# A nanobody interface on an SRPBCC family protein

The binder covered a surface where helices and strands of the target, an SRPBCC family protein from Alphaproteobacteria, presented aromatic and methionine side chains, bordered by loops rich in acidic residues. The nanobody lay across it mainly through CDR3 and CDR2. All structures and binding effects described here were computed, and none was measured.

Target sequence: MMAIAHASFSIKRTFKHPPAKVFEAFAEQDKKHHWFVASDGPEWTTKRYGLDFTVGGREHGEWVGPDRIAHTNETTYLDIVDNERIVYAYTMAMDGVVHSASLATIQFLADDAGTQLTYCEQGAYFQGSDGIEGREKGWAWLLDHLEKALA

Starting nanobody: QVQLQESGGGLVQAGGSLRLSCAKSGRIDGGTVIGWFRQAPGKEREFVAAIIWANGRTNYADSVKGRFTILRDKGMNTAYLQMNSLEPEDTAVYYCAARELNFALRISYRFWGQGTQVTVSS

Numbering runs sequentially along each chain rather than following an antibody scheme. Every replacement was in the binder, and each mutant was compared with the parent, the best design at that point.

## CDR3 and the surface beneath it

For the V33I + L101V mutant, the predicted strength of binding grew. In CDR1, Val33 had only grazed the target's Ile69, whereas the longer isoleucine rested against it. In CDR3, Val101 kept leucine's contacts with target Met94 and Ser129 and added Asp130. A closer fit at either site may have helped, and this mutant became the parent.

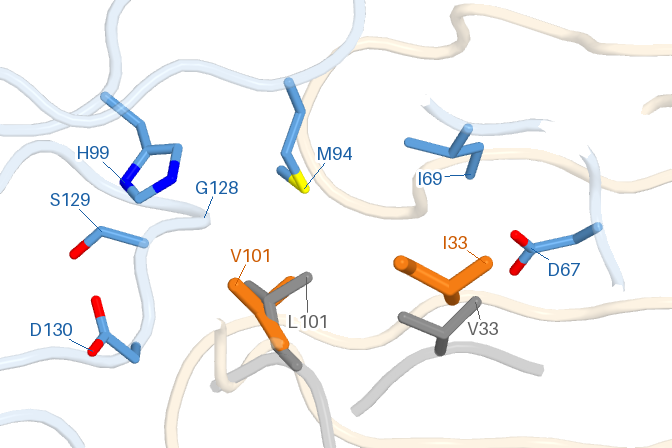
V33I + L101V near target Ile69, Met94, Ser129 and Asp130, with old side chains gray, new ones orange and target residues blue. Here and below, any dashes link polar atoms that lie close in one sampled model; the text follows the consensus of the predictions, so the two can differ.

The D29L + A104G + I107V mutant showed essentially unchanged predicted binding. Leu29 met the target's Glu133, where aspartate had made no lasting contact, and Val107 reached target Asp40. Gly104 gave up alanine's packing against the helix bearing Gly138 and Leu142. Gains and losses may have cancelled, and the parent was kept.

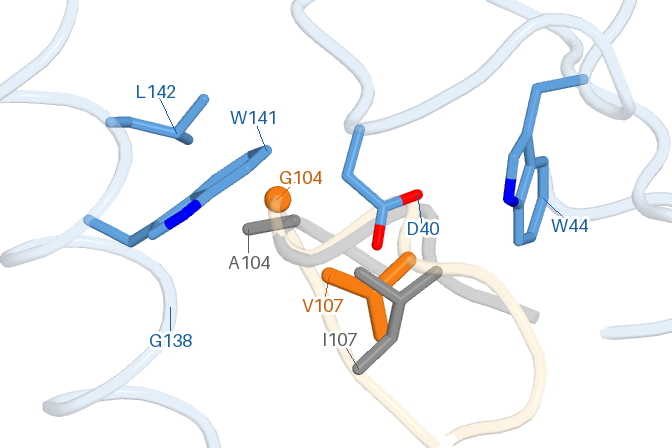
A104G + I107V near target Asp40, Trp44, Gly138 and Leu142.

N102Y + F103Y + L105V was predicted to impair binding. Tyr102 lay along the target helix but lost asparagine's hydrogen bond to the Gly134 backbone, while Val105 still touched target Trp141. Tyr103 sat in a largely hydrophobic pocket among the target's Phe36, Tyr90, Met92 and Trp139. Burying its hydroxyl may have been costly, although that replacement was not isolated.

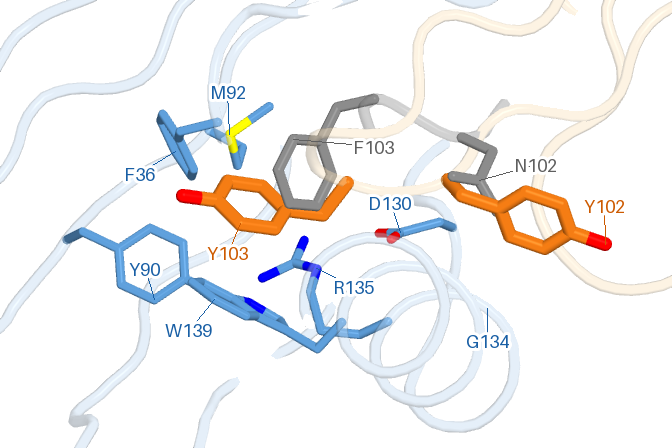
N102Y + F103Y near target Phe36, Tyr90, Met92, Gly134 and Trp139.

The I33P + L105P + R106Q mutant was computed to be a far weaker binder. Arg106 had lain against the target's Trp44 and Trp63 and bonded to the backbone of Phe36 and Val37. Glutamine kept the Phe36 bond but left both tryptophans, and Pro105 moved over to them from Trp141. Pro33 still touched target Ile69. The exchange suggested a rearranged CDR3, plausibly forced by proline's restricted backbone.

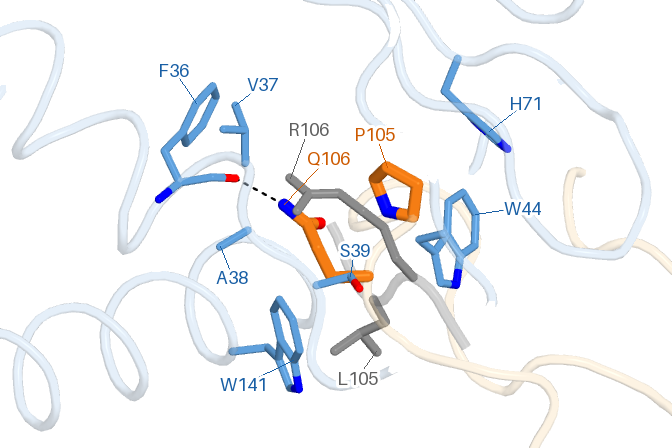
L105P + R106Q near target Phe36, Val37, Trp44 and Trp141.

With N55D + A104G + I107V, predicted binding strengthened. Asp55 in CDR2 made no persistent contact, Gly104 and Val107 touched the target only lightly, and binder Arg57 gained a hydrogen bond to the target's Met94 backbone. The two CDR3 replacements had earlier been neutral alongside D29L, so the difference apparently lay in gaining Asp55 or retaining Asp29. Direct contacts explained little of it. All three replacements were carried forward.

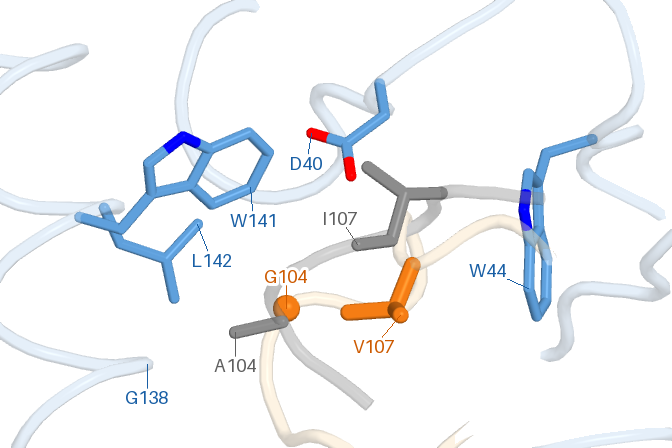
A104G + I107V near target Asp40, Trp44, Trp141 and Leu142.

## The bordering loops and the hydrophobic pocket

The G30N + V101Y mutant showed poorer binding in the model. Asn30 only skimmed the target. Tyr101 kept valine's partners, reached target His71 and hydrogen-bonded to the backbone of Gly128 and Ser129, while binder Asn59 lost its bond to target Asp95. The added contacts did not account for the result, though the ring may have been too bulky for this site.

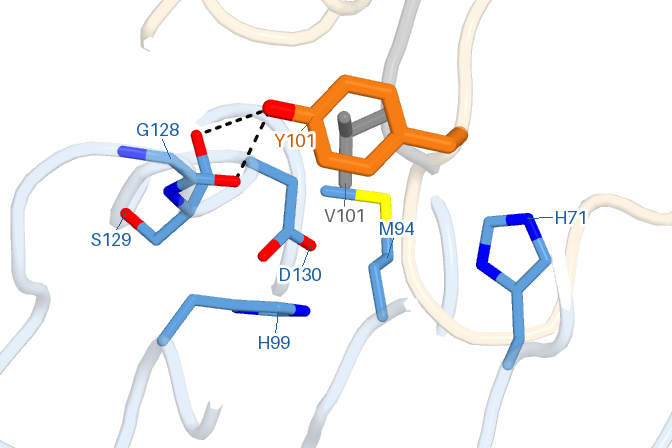
V101Y near target His71, Met94, Gly128 and Ser129.

For I33L + A50K + S108R, severe impairment was predicted. The mutant could not be placed reliably on the target, so its contacts were unknown. In the parent, Ile33 had rested on target Ile69, Ala50 had sat against Asp67, and Ser108 had brushed Asp40 and Glu43. Positive charges might seem suited to those acids, but a long lysine may not have fitted in alanine's space.

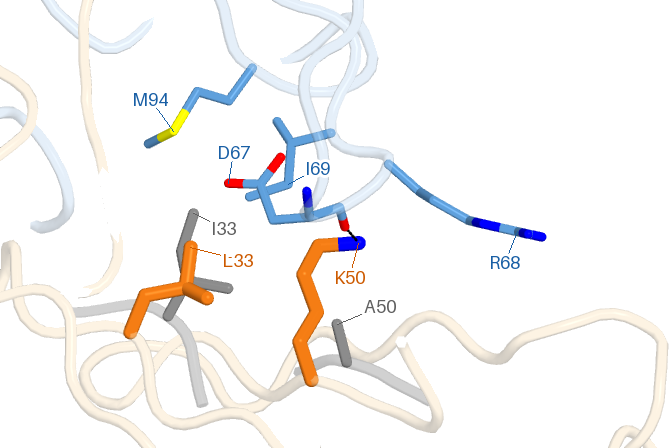
I33L + A50K with target Asp67, Arg68, Ile69 and Met94.

The verdict on V101I + N102D + F103W + Y109S was much weaker predicted binding. Trp103 lost phenylalanine's contacts with the target's Phe36, Tyr90, Met92 and Trp139 and lay toward Trp141, as though too large for the pocket. Ile101 left target Met94 for His71, and Asp102 made only glancing contacts. Ser109 lost tyrosine's packing against target Pro66 and Asp67, along with its hydrogen bond to Asp67.

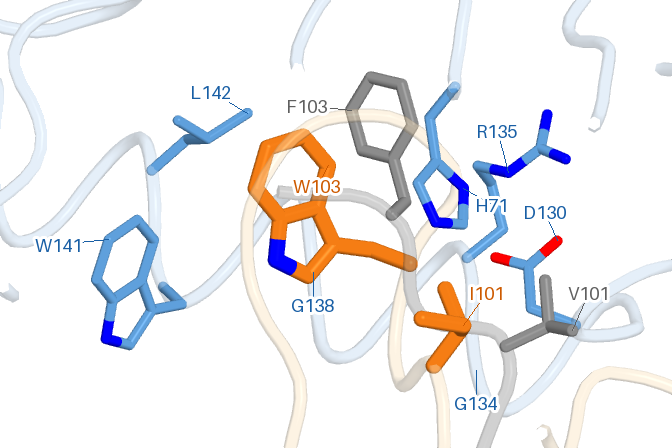
V101I + F103W near target His71, Arg135, Gly138 and Trp141.

For the N59G + F103Y + S108V mutant, computed binding strength fell sharply. Gly59 could not keep asparagine's hydrogen bond to target Asp95, and Val108 had no stable partner. Tyr103 retained the pocket contacts and added target Asn73, but the binder's Tyr109 slipped off Pro66. The lost bond, the buried hydroxyl or both could have been responsible.

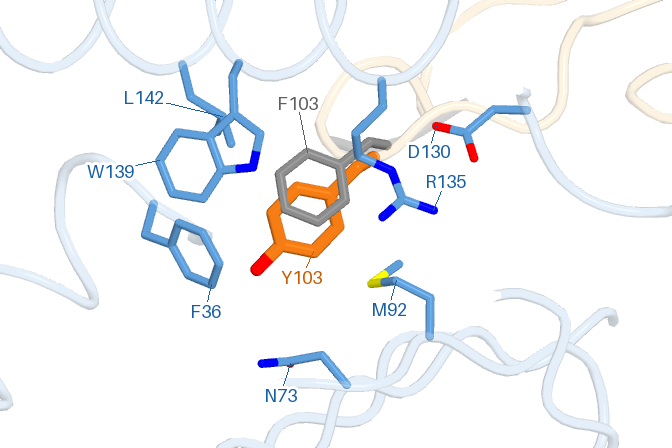
F103Y among target Phe36, Asn73, Met92 and Trp139.

The G30D + G31N + N102Q + S108G mutant showed better predicted binding. Gly30 had only skirted the target's Gly128, whereas Asp30 lay against Gln127 and hydrogen-bonded to it. The other three new residues made light contact, like their predecessors. Binder Arg106 and Val107 gained hydrogen bonds to target Val37 and Trp44, respectively, perhaps because glycine at 108 let CDR3 settle. No single replacement could be credited, and all four entered the parent.

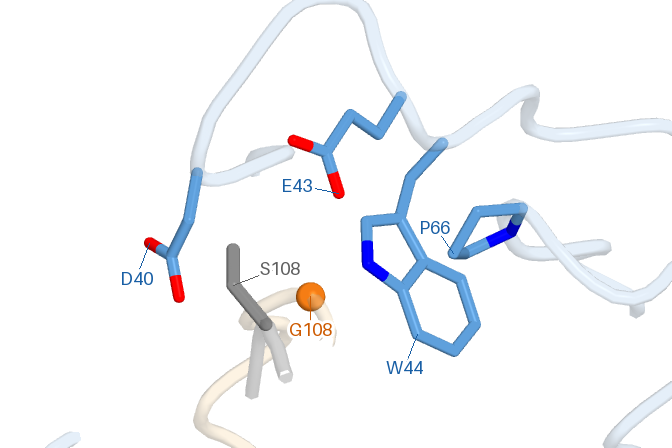
S108G near target Asp40, Glu43, Trp44 and Pro66.

I52E + G104E + L105K + R106K was expected to impair binding greatly, and no trustworthy complex emerged. In the parent, Ile52 had covered the target's Ile69 and Met94, Gly104 had faced the helix, and Leu105 had leaned on Trp141. Charges were probably ill suited to these nonpolar surfaces, and lysine lacked the flat guanidinium group with which Arg106 could donate several hydrogen bonds.

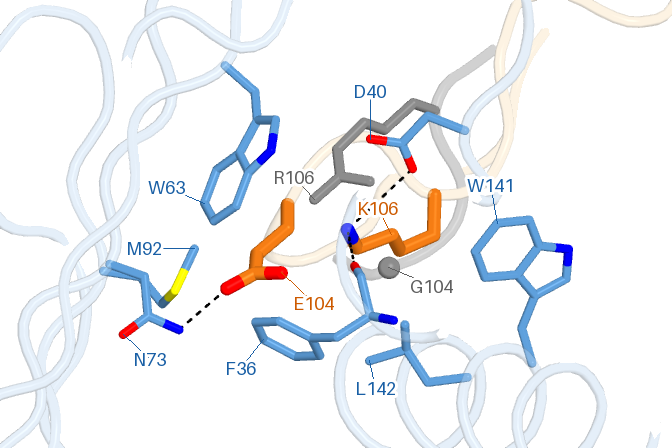
G104E + R106K with target Phe36, Trp63, Trp141 and Leu142.

## The Asp67 loop and binder positions 103 and 109

The A50S + N59D + Y109R mutant was judged a much poorer binder by the prediction. Ser50 bonded to the backbone of target Asp67. Asp59 formed a salt bridge with target Arg68, but binder Asp62 lost its own, so the bridge had merely changed hands. Despite its complementary charge, Arg109 did not engage Asp67, and tyrosine's contacts there and at Pro66 disappeared, a plausible cause of the decline.

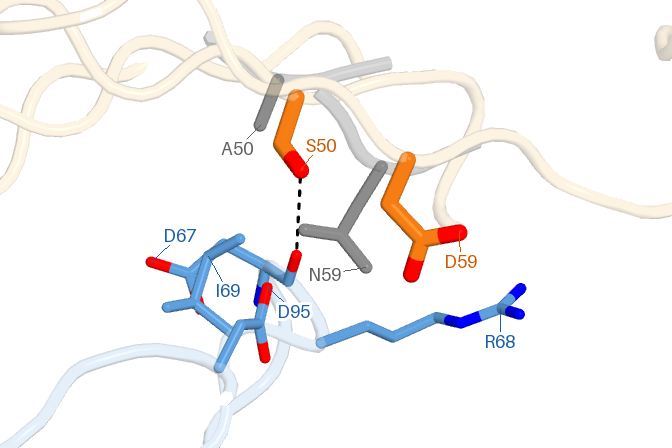
A50S + N59D near target Asp67, Arg68, Ile69 and Asp95.

With A50G + R99Y + F103Y, predicted binding dropped steeply, and the binder's position was left uncertain. The parent's Arg99 had formed a salt bridge with target Asp67, bonded to His71 and rested on Trp44, a combination that neutral tyrosine could not reproduce. The mutant also lacked the methyl group of Ala50 beside Asp67 and again carried a hydroxyl at 103.

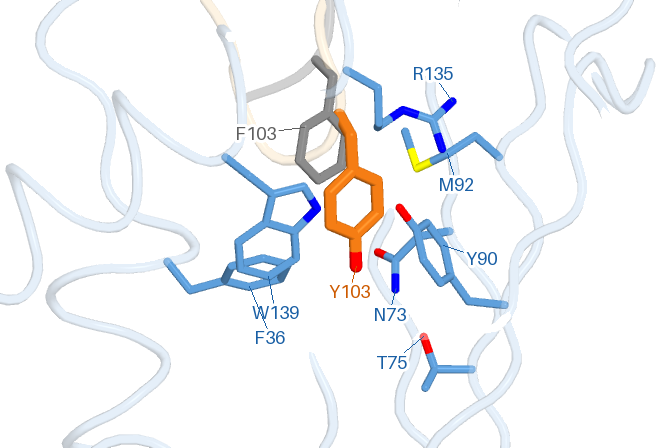
F103Y with target Phe36, Tyr90, Met92 and Trp139.

The D30G + F103M mutant showed weaker modelled binding. Restoring glycine removed the hydrogen bond to target Gln127. Met103 reached the pocket, touching the target's Phe36, Tyr90, Met92 and Trp139, but a flexible chain may have filled it less well than a rigid ring. The two effects could not be separated.

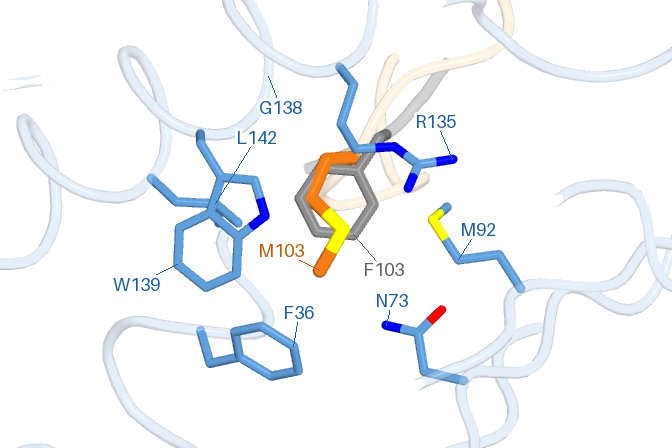
F103M among target Phe36, Met92, Arg135, Trp139 and Leu142.

For D30T + F103G + Y109W, the prediction was a large impairment, with no dependable binding geometry. Glycine left nothing to occupy the space that Phe103 had filled beside the target's Met92, Trp139 and Leu142. Thr30 and Trp109 also replaced the side chains that had bonded to target Gln127 and Asp67, respectively, so several anchors were probably disturbed at once.

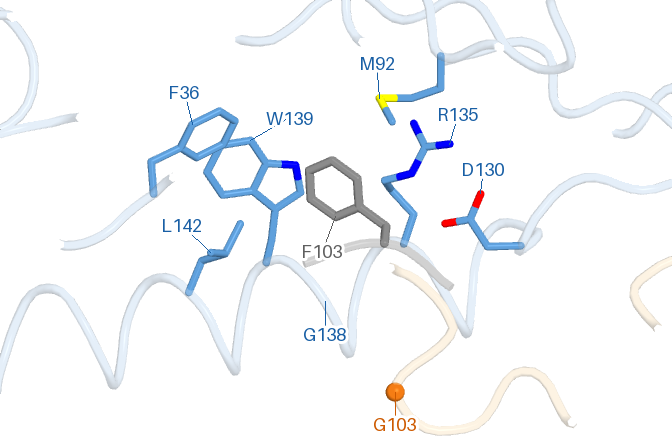
F103G, laid onto the parent's pose, with target Phe36, Met92, Trp139 and Leu142.

The N31Y + A54S + N59Q + Y109F mutant was rated a far weaker binder in the computation, and its pose shifted. Tyr31 and Ser54 remained marginal contacts, while Gln59 lay against target Arg68 and bonded to Asp95. Phe109 still covered target Pro66 and Asp67 but lacked the hydroxyl to bond with Asp67. That bond may have helped hold the binder in register, although other replacements accompanied its loss.

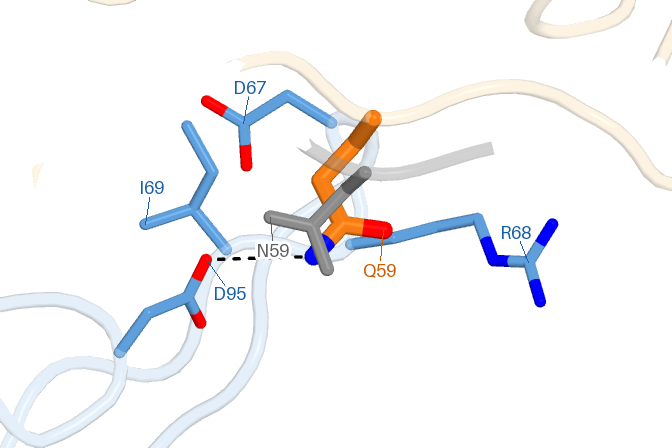
N59Q near target Asp67, Arg68, Ile69 and Asp95.

## The assembled interface

The best design carried G30D + G31N + V33I + N55D + L101V + N102Q + A104G + I107V + S108G. It was predicted to bind far better than the starting nanobody, with a confidently modelled interface.

Its sequence: QVQLQESGGGLVQAGGSLRLSCAKSGRIDDNTIIGWFRQAPGKEREFVAAIIWADGRTNYADSVKGRFTILRDKGMNTAYLQMNSLEPEDTAVYYCAAREVQFGLRVGYRFWGQGTQVTVSS

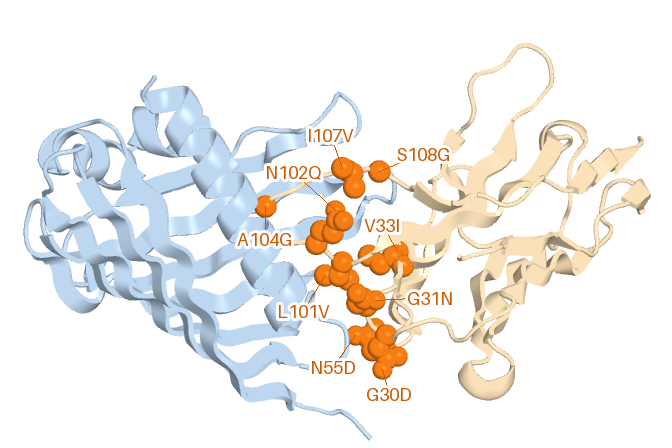
The whole final complex, with the target pale blue, the binder pale orange and side chains that differ from the start as orange spheres.

Because replacements came in groups, the preferences at individual positions remained inferences. The predictions favored phenylalanine at binder position 103, against the target's Met92, Arg135, Trp139 and Leu142, and arginine at 106, spanning Trp44, Trp63 and the backbone near Val37. At the target's Asp67 loop they favored Arg99 for its salt bridge, Tyr109 for its ring and hydroxyl, a small Ala50, and Asp62 opposite Arg68.

Around these anchors, the predictions favored aliphatic side chains: Ile33 and Ile52 over the target's Ile69, Val101 by Met94, and Leu105 on Trp141. Aspartate at binder position 30 suited target Gln127, and glycine was accommodated at 104 and 108. They disfavored mutants that altered 103 or 109, enlarged 101, introduced prolines, or placed charges against the nonpolar patches. Extra contacts did not by themselves bring better predicted binding, and a new salt bridge offered little when it displaced an existing one.